Designing a minibinder for an RNA 2',3'-cyclic phosphodiesterase

The target is the RNA 2',3'-cyclic phosphodiesterase of Plebeiobacterium sediminum.

Target sequence: MINWTKEENLHLTFLFIGSIEFKYIKEIKNSLLNNLKGITPFYIQIGECGIFRKKRNRNILWLKVRNNESLMILQKGIEDSINMILSPDMEINHDKYSPHITIARYKRNMHIDPELINNQTNYKDQKFIISEVQIIESRSGKNGIEYIPLYTISL

Starting binder: MIDNLSPEEQAEVVQKAISALKRRSEEGKSLGRIPAIYLGENGDELLQELIEAARNGDYDKLDRLQGDNFPDDIETEEDLLDFLRL

In silico complex, binder last:
Amino acid sequence: MINWTKEENLHLTFLFIGSIEFKYIKEIKNSLLNNLKGITPFYIQIGECGIFRKKRNRNILWLKVRNNESLMILQKGIEDSINMILSPDMEINHDKYSPHITIARYKRNMHIDPELINNQTNYKDQKFIISEVQIIESRSGKNGIEYIPLYTISL
Amino acid sequence: MIDNLSPEEQAEVVQKAISALKRRSEEGKSLGRIPAIYLGENGDELLQELIEAARNGDYDKLDRLQGDNFPDDIETEEDLLDFLRL
């Protein structure tokens, strides 16, 4: 069975904080507002799809988001904003940001051929605007994990 | 969910996903996210369920609880706590 990501759930993650105490939510919001000043909306472009092969015969099909200067500046600004709140020994240390959008999850016994898909898919001029950053809480819901927007930061 | 698609049909679903992203972007809908598990609030239950699933080797439950915001290769309680910096 191929579990295709629903259209409304397609997203780009800038940074997963992991866990943090909720009492810091306003500091996170304020740090982002301050450090992202001067960043204006910009376009990103998707690249080709690929797969991550995971343990227990699990695979993830993803779309590559092509790196650009504005995206790297935004992501670094977000990372710096969060690290200003964290203790130095708890800082998030990303060596390299590899932006992507998950589009399907499936077991390895299902046949998906990313090379064949890429040969039949037009990625030219497929771009979209980044104009907001959402702070999302992950919590347990009735049917598994839920993602609840807490704040939206406009660029 | 769509199963047993030909490679051509798989490409069509991918193209539809790309078109949906473009429409949402043109409509001003948010695409980029900063997720977290917030402790001392609604994240406590999720964390406890993740730990219990990892301890019990309940990988189906662990996969459902990880969602799109976690690395998909977390299998043990140690993996989970390391990732969450706990």
């Amino acid at each position: 069975m191929i579990n295709w990501t629903k259209e409304e759930n397609l997203h780009l993650t800038f940074l997963f904080i992991g866990s943090i105490e909720f009492k810091y939510i306003k500091e996170i919001k304020n740090s982002l507002l301050n450090n992202l000043k001067g960043i204006t909306p910009f376009y990103i472009q998707i690249g080709e799809c690929g797969i991550f092969r995971k343990k227990r015969n699990r695979n993830i099909l993803w779309l590559k988001v092509r790196n650009n200067e504005s995206l790297m500046i935004l992501q670094k600004g977000i990372e710096d904003s969060i690290n200003m709140i964290l203790s130095p020994d708890m800082e998030i240390n990303h060596d390299k940001y590899s932006p992507h959008i998950t589009i399907a999850r499936y077991k390895r016994n299902m046949h998906i051929d990313p090379e064949l898909i890429n040969n039949q898919t037009n990625y030219k001029d497929q771009k979209f605007i980044i104009s907001e950053v959402q702070i999302i809480e992950s919590r347990s819901g009735k049917n598994g994990i839920e993602y609840i927007p807490l704040y939206t930061i406009s660029l | 969910m769509i199963d047993n698609l030909s490679p051509e049909e798989q490409a069509e679903v991918v193209q539809k996903a790309i078109s949906a992203l473009k429409r949402r972007s043109e409509e001003g809908k948010s695409l980029g996210r900063i997720p977290a598990i917030y402790l001392g609030e609604n994240g406590d239950e999720l964390l406890q369920e993740l730990i219990e699933a990892a301890r019990n080797g309940d990988y189906d439950k662990l996969d459902r609880l990880q969602g799109d915001n976690f690395p998909d290769d977390i299998e043990t309680e140690e993996d989970l706590l390391d990732f969450l910096r706990l």

All structures and binding outcomes here are computed predictions, and none has been measured.

1. The binder's Ala17, Phe70 and Asp72 only graze target Leu10, Phe16 and Lys54, respectively. Which way do A17V, F70L and D72H shift affinity? Neither way; predicted affinity is about level. Val17 packs against target Leu10 and Ile103, and His72 against target Phe52 and Ile60, but binder Arg24 and Ser25 lose hydrogen bonds, perhaps cancelling the benefit. The starting binder remains the working design.

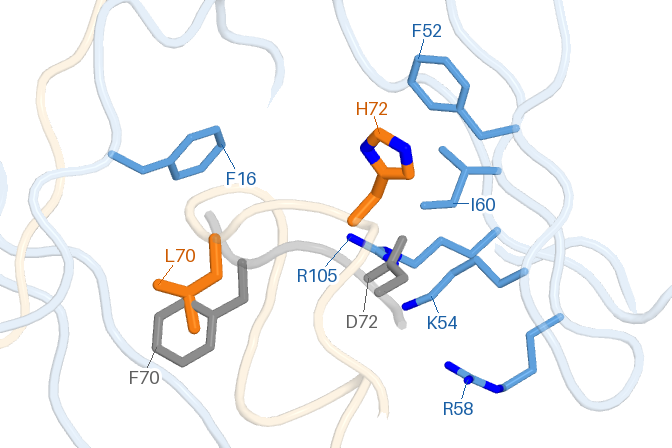
D72H and F70L near target Phe16, Phe52 and Ile60, with old side chains gray, new ones orange and target residues blue. These views use one predicted model apiece and draw its polar contacts as dashes; the description keeps to bonds found in a majority of the models.

2. Gly32, in the binder's strand, pairs with the backbone of target Gln134, while Lys61 and Asp72 make little or no contact. If we introduce G32A, K61R and D72V, does binding go down? No, it is predicted to rise. Ala32 keeps the pairing and adds a methyl group against target Phe14, Ile130 and Val133. Neither Arg61 nor Val72 makes steady contact, so filling this hydrophobic space is the likeliest explanation, though untested alone. This variant becomes the working design.

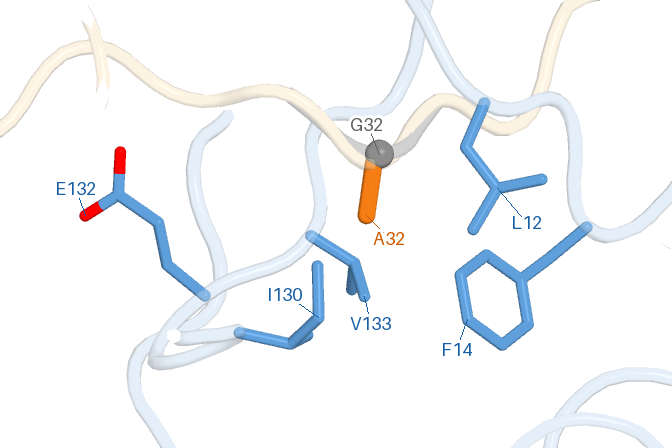
G32A beside target Phe14, Ile130 and Val133.

3. Binder Glu49 hydrogen-bonds to target Ser140. In and beyond the binder's last helix, Leu84 rests on target Gly18 and Ser19, and Leu86 brushes that serine. Would E49K, L84P and L86F be a gain or a loss? A predicted loss. Lys49 keeps the hydrogen bond and Phe86 reaches target Glu21 and Leu86, but Pro84 no longer packs on the serine. Proline may also strain its helix.

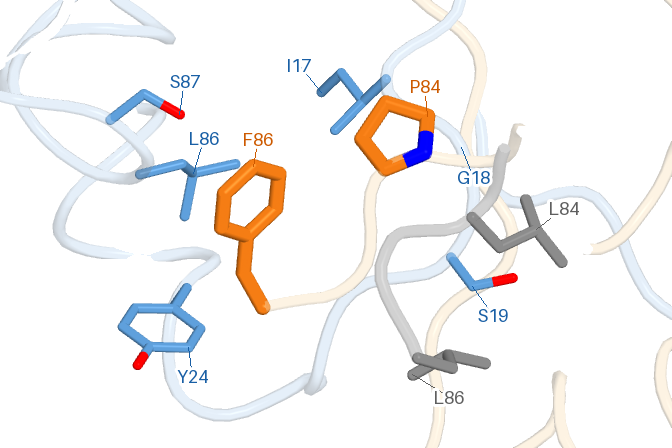
L84P and L86F near target Gly18, Ser19 and Leu86.

4. Binder Leu46 lies against target residues 138–140 and Ile145, Arg64 bonds to that isoleucine's backbone, and Glu75 forms salt bridges with target Lys55 and Arg56. Would L46Y, R64F and E75S make the binder better? Probably not; modelled binding looks unchanged. Tyr46 covers the same patch, Phe64 meets target Asn143 and Gly144, and Ser75 gives up the salt bridges, which may therefore be dispensable. The working design stands.

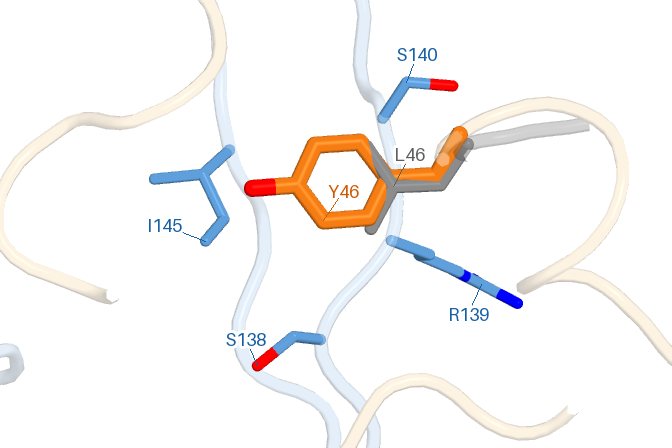
L46Y against target Ser138, Arg139, Ser140 and Ile145.

5. Binder Val13 touches target Trp4, the strand's Arg33 packs on target His11 and Ile136, and loop residue Asn42 hydrogen-bonds to target Glu137. Is binding preserved, improved or reduced after V13L, R33W and N42E? Reduced, the prediction says. Leu13 adds target Ile2, and Trp33 adds target Asn9 and Tyr147, but Glu42 loses the hydrogen bond. Repulsion from the target's glutamate could outweigh the extra packing.

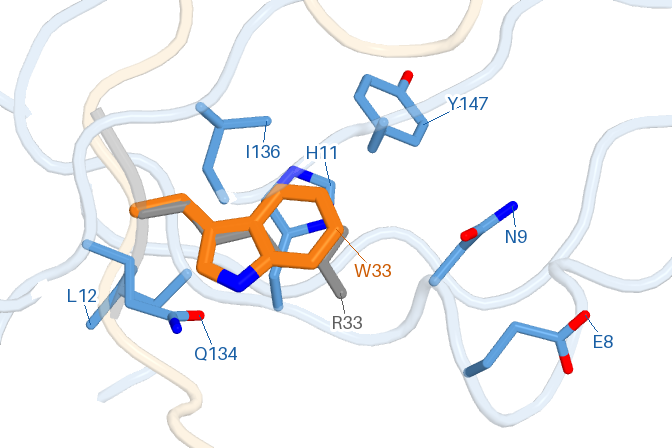
R33W among target Asn9, His11, Ile136 and Tyr147.

6. Near the end of the binder's strand, Tyr38 covers target Ile20, Phe22, Ile25, Ile28 and Leu150, and Leu39 touches target Ser19. Binder Leu46 sits on target residues 138–140. Which way do Y38S, L39R and L46G move affinity? Sharply downward, by prediction. Arg39 gains hydrogen bonds to the target serine, but Ser38 abandons most of the hydrophobic patch and Gly46 hardly touches the target. Removing two large packing side chains is the probable cost.

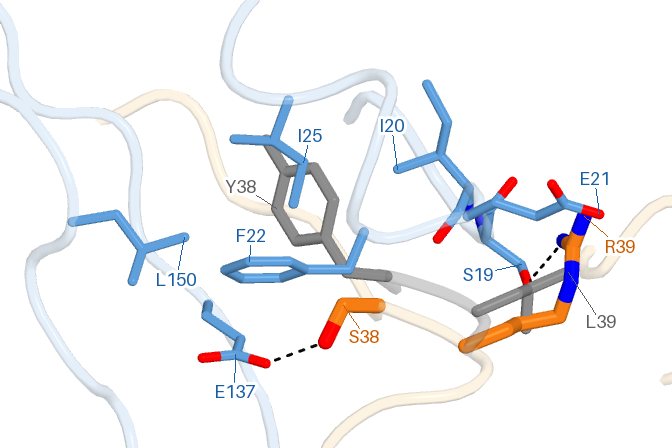
Y38S and L39R near target Ser19, Ile20, Phe22 and Ile25.

7. Binder Leu31 packs on target Phe128 and bonds to target Leu12's backbone, Leu39 pairs with target Ile20 and Phe22, and Leu84 bonds to target Ser19. Do L31R, L39E and L84F lower binding? Yes, steeply in the model. Arg31 trades its old contacts for target Glu132 and Gln134, and Phe84 loses the serine bond. Glu39 drops the phenylalanine pairing and sits near the like charge of target Glu21. Frayed pairing around both ends of the strand may be responsible.

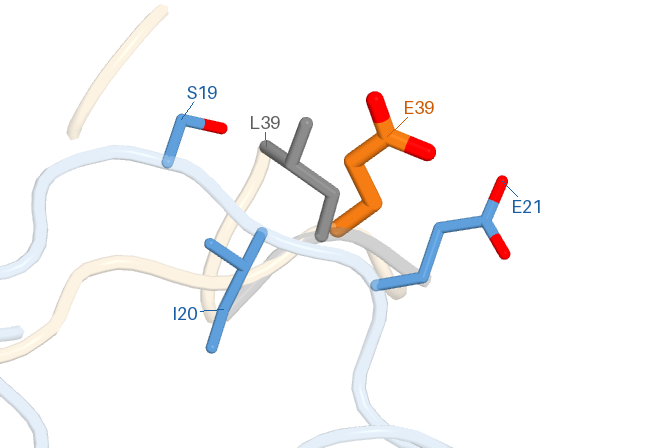
L39E beside target Ser19, Ile20 and Glu21.

8. In the binder's first helix, Glu8 skims target Gln120 and Arg24 bonds to the backbone of target Glu8 and Leu10. Binder Glu41 lies on target Phe22, near Glu137. Are E8R, R24E and E41Q a gain or a loss? Neither, as computed. Glu24 loses the bonds, Gln41 removes a like-charge pairing, and Arg8 stays marginal. These effects may be small or may offset each other, and the working design is retained.

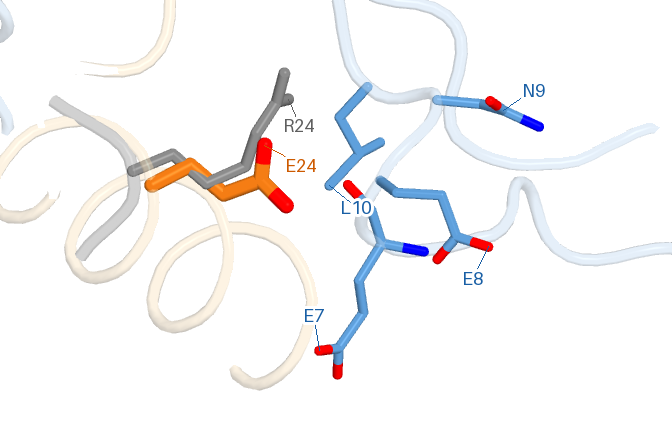
R24E near target Glu7, Glu8 and Leu10.

9. Binder Ala32 nestles against target Phe14, Ile130 and Val133, and Ile34 against target Ile17, Leu32, Ile78 and Val133. Binder Arg85 bonds to the target backbone at Ile17, Ser19 and Met90. Would A32R, I34T and R85F improve the binder? Probably not; it is predicted to be far worse. No reliable bound arrangement emerges, so the new contacts are unknown. Plausibly, the hydrophobic face of the strand cannot accept a bulky charge and a polar threonine.

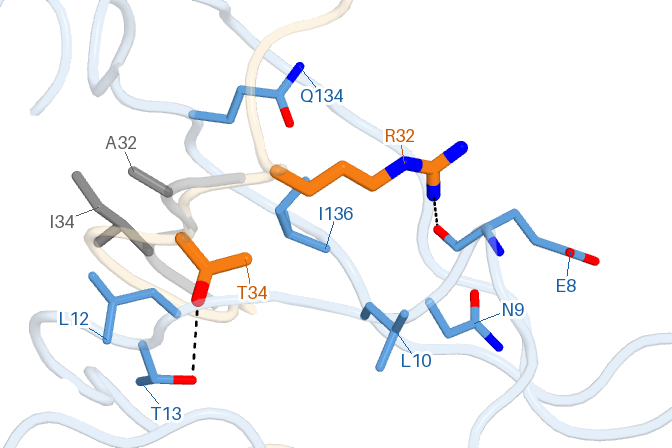
I34T and A32R, with target Leu12, Thr13, Gln134 and Ile136.

10. Binder Arg33 rests on target His11 and Ile136, Leu39 touches target Ser19, and Arg64 bonds to target Ile145's backbone. Is binding preserved, improved or reduced with R33W, L39K and R64L? The model says improved. Trp33 again spreads onto target Asn9 and Tyr147, Lys39 extends along target Ile20 and Glu21, and all three positions keep their backbone bonds. Broader packing and a positive charge near glutamate may both help, and variant 5's loss now looks more attributable to V13L or N42E. All three mutations join the working design.

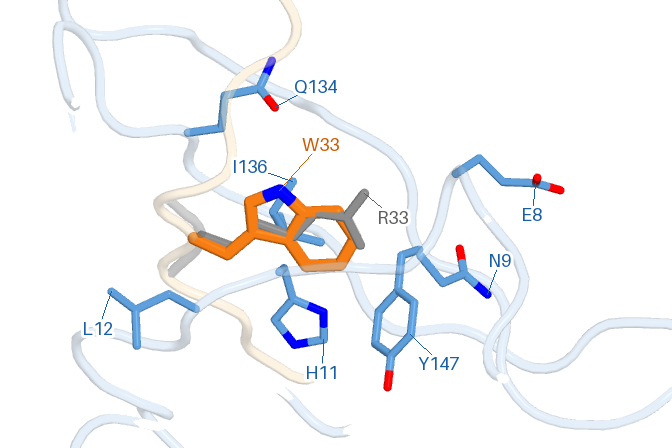
R33W with target Asn9, His11, Ile136 and Tyr147.

11. Binder Glu41 touches target Phe22, while Phe70 and Phe83 both pack on target Phe16. Where do E41Y, F70H and F83L send affinity? Downward, in the prediction. Tyr41 adds target Glu137 and Leu83 keeps its contact, but His70 largely lets go, and neighboring Asn69 loses hydrogen bonds to target His11 and Thr13. A loosened binder loop is a possible cause.

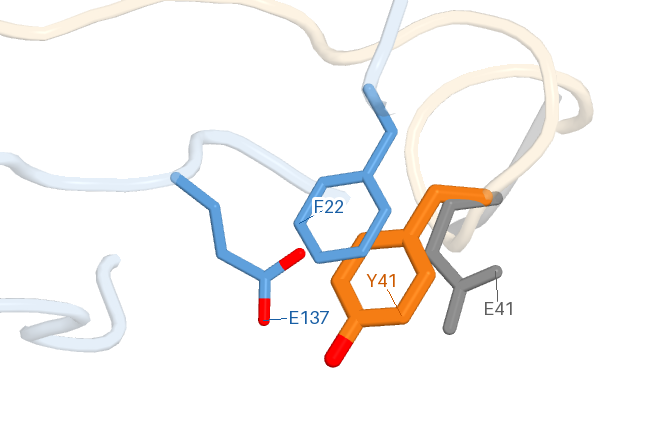
E41Y beside target Phe22 and Glu137.

12. Binder Leu31 contacts target Phe128, Leu47 contacts target Ser19, and loop residue Asp68 forms a salt bridge with target Arg105. If we make L31I, L47F and D68N, does binding fall? Yes, a large drop is expected. Ile31 shifts to target Ile130, Phe47 stays on the serine, and Asn68 bonds to target Thr5 but loses the salt bridge. The missing charge is a reasonable suspect, though not isolated.

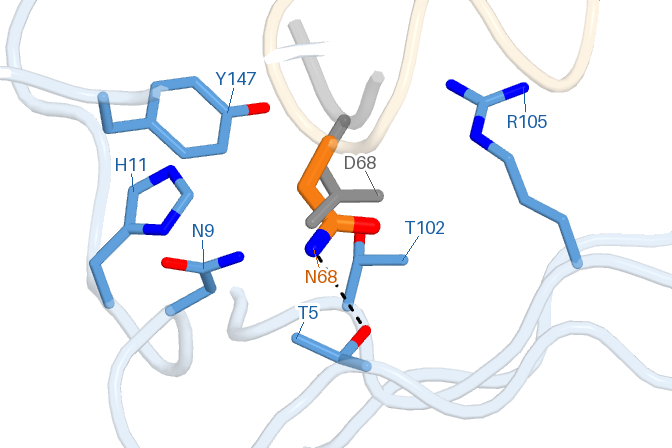
D68N near target Thr5, Thr102, Arg105 and Tyr147.

13. Binder Val13 meets target Trp4, Trp33 spans target Asn9, His11, Ile136 and Tyr147, and Ile37 packs on target Phe16 and Ser19. Would V13A, W33Y and I37V be a gain or a loss? A heavy predicted loss. Ala13 still touches its partner, but Tyr33 loses target Asn9 and Val37 loses target Phe16. Three smaller side chains may fit more loosely, although these modest changes do not fully explain the drop.

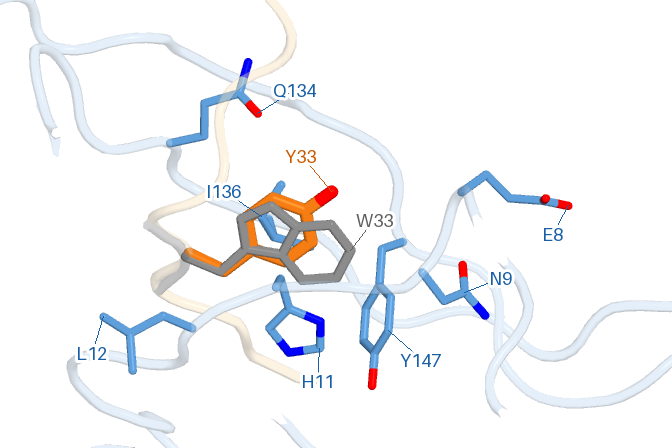
W33Y among target Asn9, His11, Ile136 and Tyr147.

14. Binder Asn4 grazes target His111, Val13 touches target Trp4, and mid-strand Pro35 packs on target Thr13, Phe16 and Ile136. Would N4Q, V13A and P35E make a better binder? Probably not; the model rates it much worse. Gln4 bonds to the histidine's backbone, and Glu35 bonds to target His11 and Thr13 but leaves Phe16. Burying a charge may cost more than those bonds repay. V13A also appeared in variant 13 and could contribute to both results.

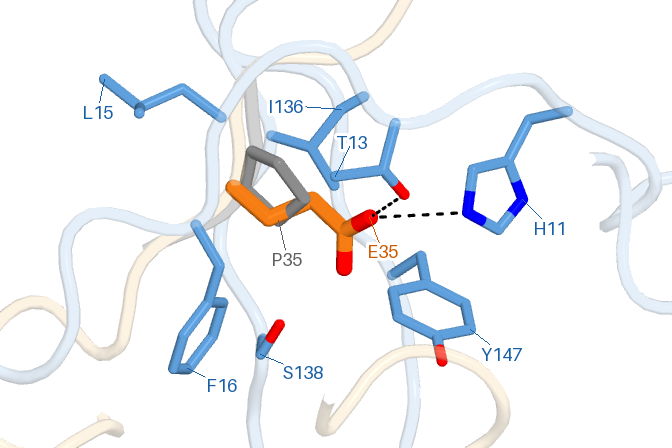
P35E near target His11, Thr13, Phe16 and Ile136.

15. Binder Gln10 bonds to the backbone of target His111 and Asp113, Ile37 packs on target Phe16 and Ser19, and Glu49 bonds to target Ser140. Is binding preserved, improved or reduced by Q10F, I37R and E49I? Greatly reduced, as modelled. Phe10 exchanges its hydrogen bonds for packing on target Trp4 and Leu61, Arg37 retains only backbone pairing, and Ile49 loses steady contact. Each gives up a specific interaction, so the cost may be shared.

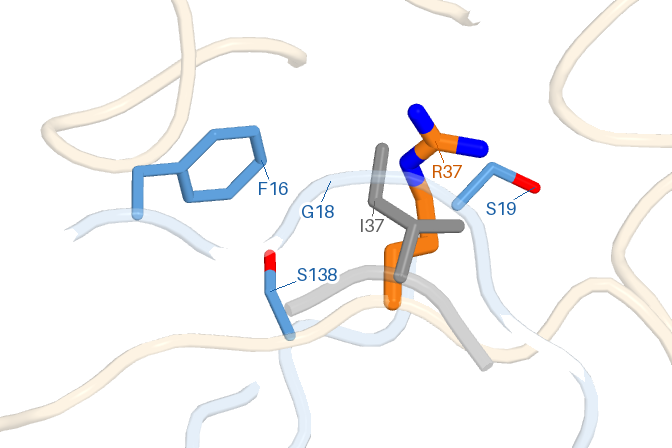
I37R near target Phe16, Gly18 and Ser19.

16. Binder Arg24 contacts target Glu7 and Glu8, strand residue Ala36 touches target Ile17, and Asp68 pairs with target Arg105. Which way do R24V, A36F and D68E shift affinity? Predicted affinity falls. Val24 keeps only target Glu7, and Glu68 preserves the salt bridge. Phe36 reaches target Ile20, Phe22, Ile25 and Leu150, while binder Tyr38 loses both isoleucines. The new ring seems to compete for space already occupied.

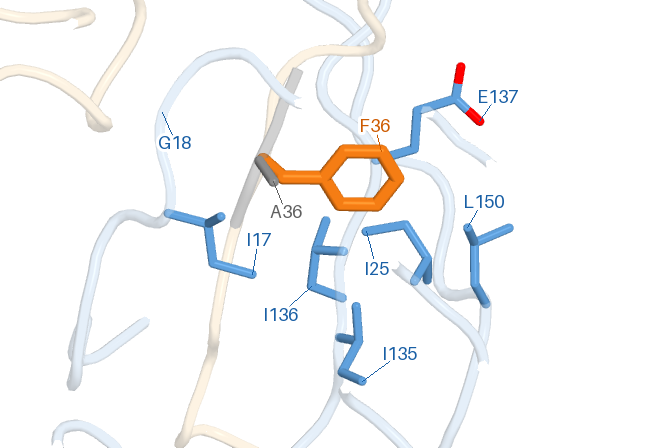
A36F among target Ile17, Ile25, Ile135 and Leu150.

The best design by prediction is variant 10, which carries G32A, R33W, L39K, K61R, R64L and D72V.

Final sequence: MIDNLSPEEQAEVVQKAISALKRRSEEGKSLAWIPAIYKGENGDELLQELIEAARNGDYDRLDLLQGDNFPVDIETEEDLLDFLRL

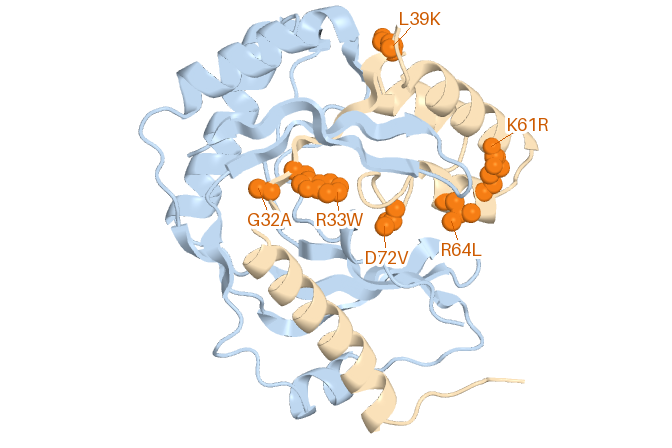
The final complex, with the target pale blue, the binder pale orange and side chains that differ from the start as orange spheres.

The predictions favor a binder whose strand, residues 32–39, pairs with the target's backbone on both sides, along residues 12–22 and 134–138. They favor small side chains at binder Ala32 and Ala36, hydrophobic packing from Ile34, Pro35 and Ile37, broad rings at Trp33 and Tyr38, and Lys39 near target Glu21. Around the strand, they support keeping the binder's Leu31, Val13, hydrogen-bonding Gln10 and Asn42, a sizeable side chain at 46, and an acid at 68 facing target Arg105. They disfavor charges in the strand's hydrophobic contacts, acids beside target Glu21 or Glu137, shrinking well-packed side chains, and bulk that displaces a neighbor. Since every variant combines mutations, each single-position preference remains an inference.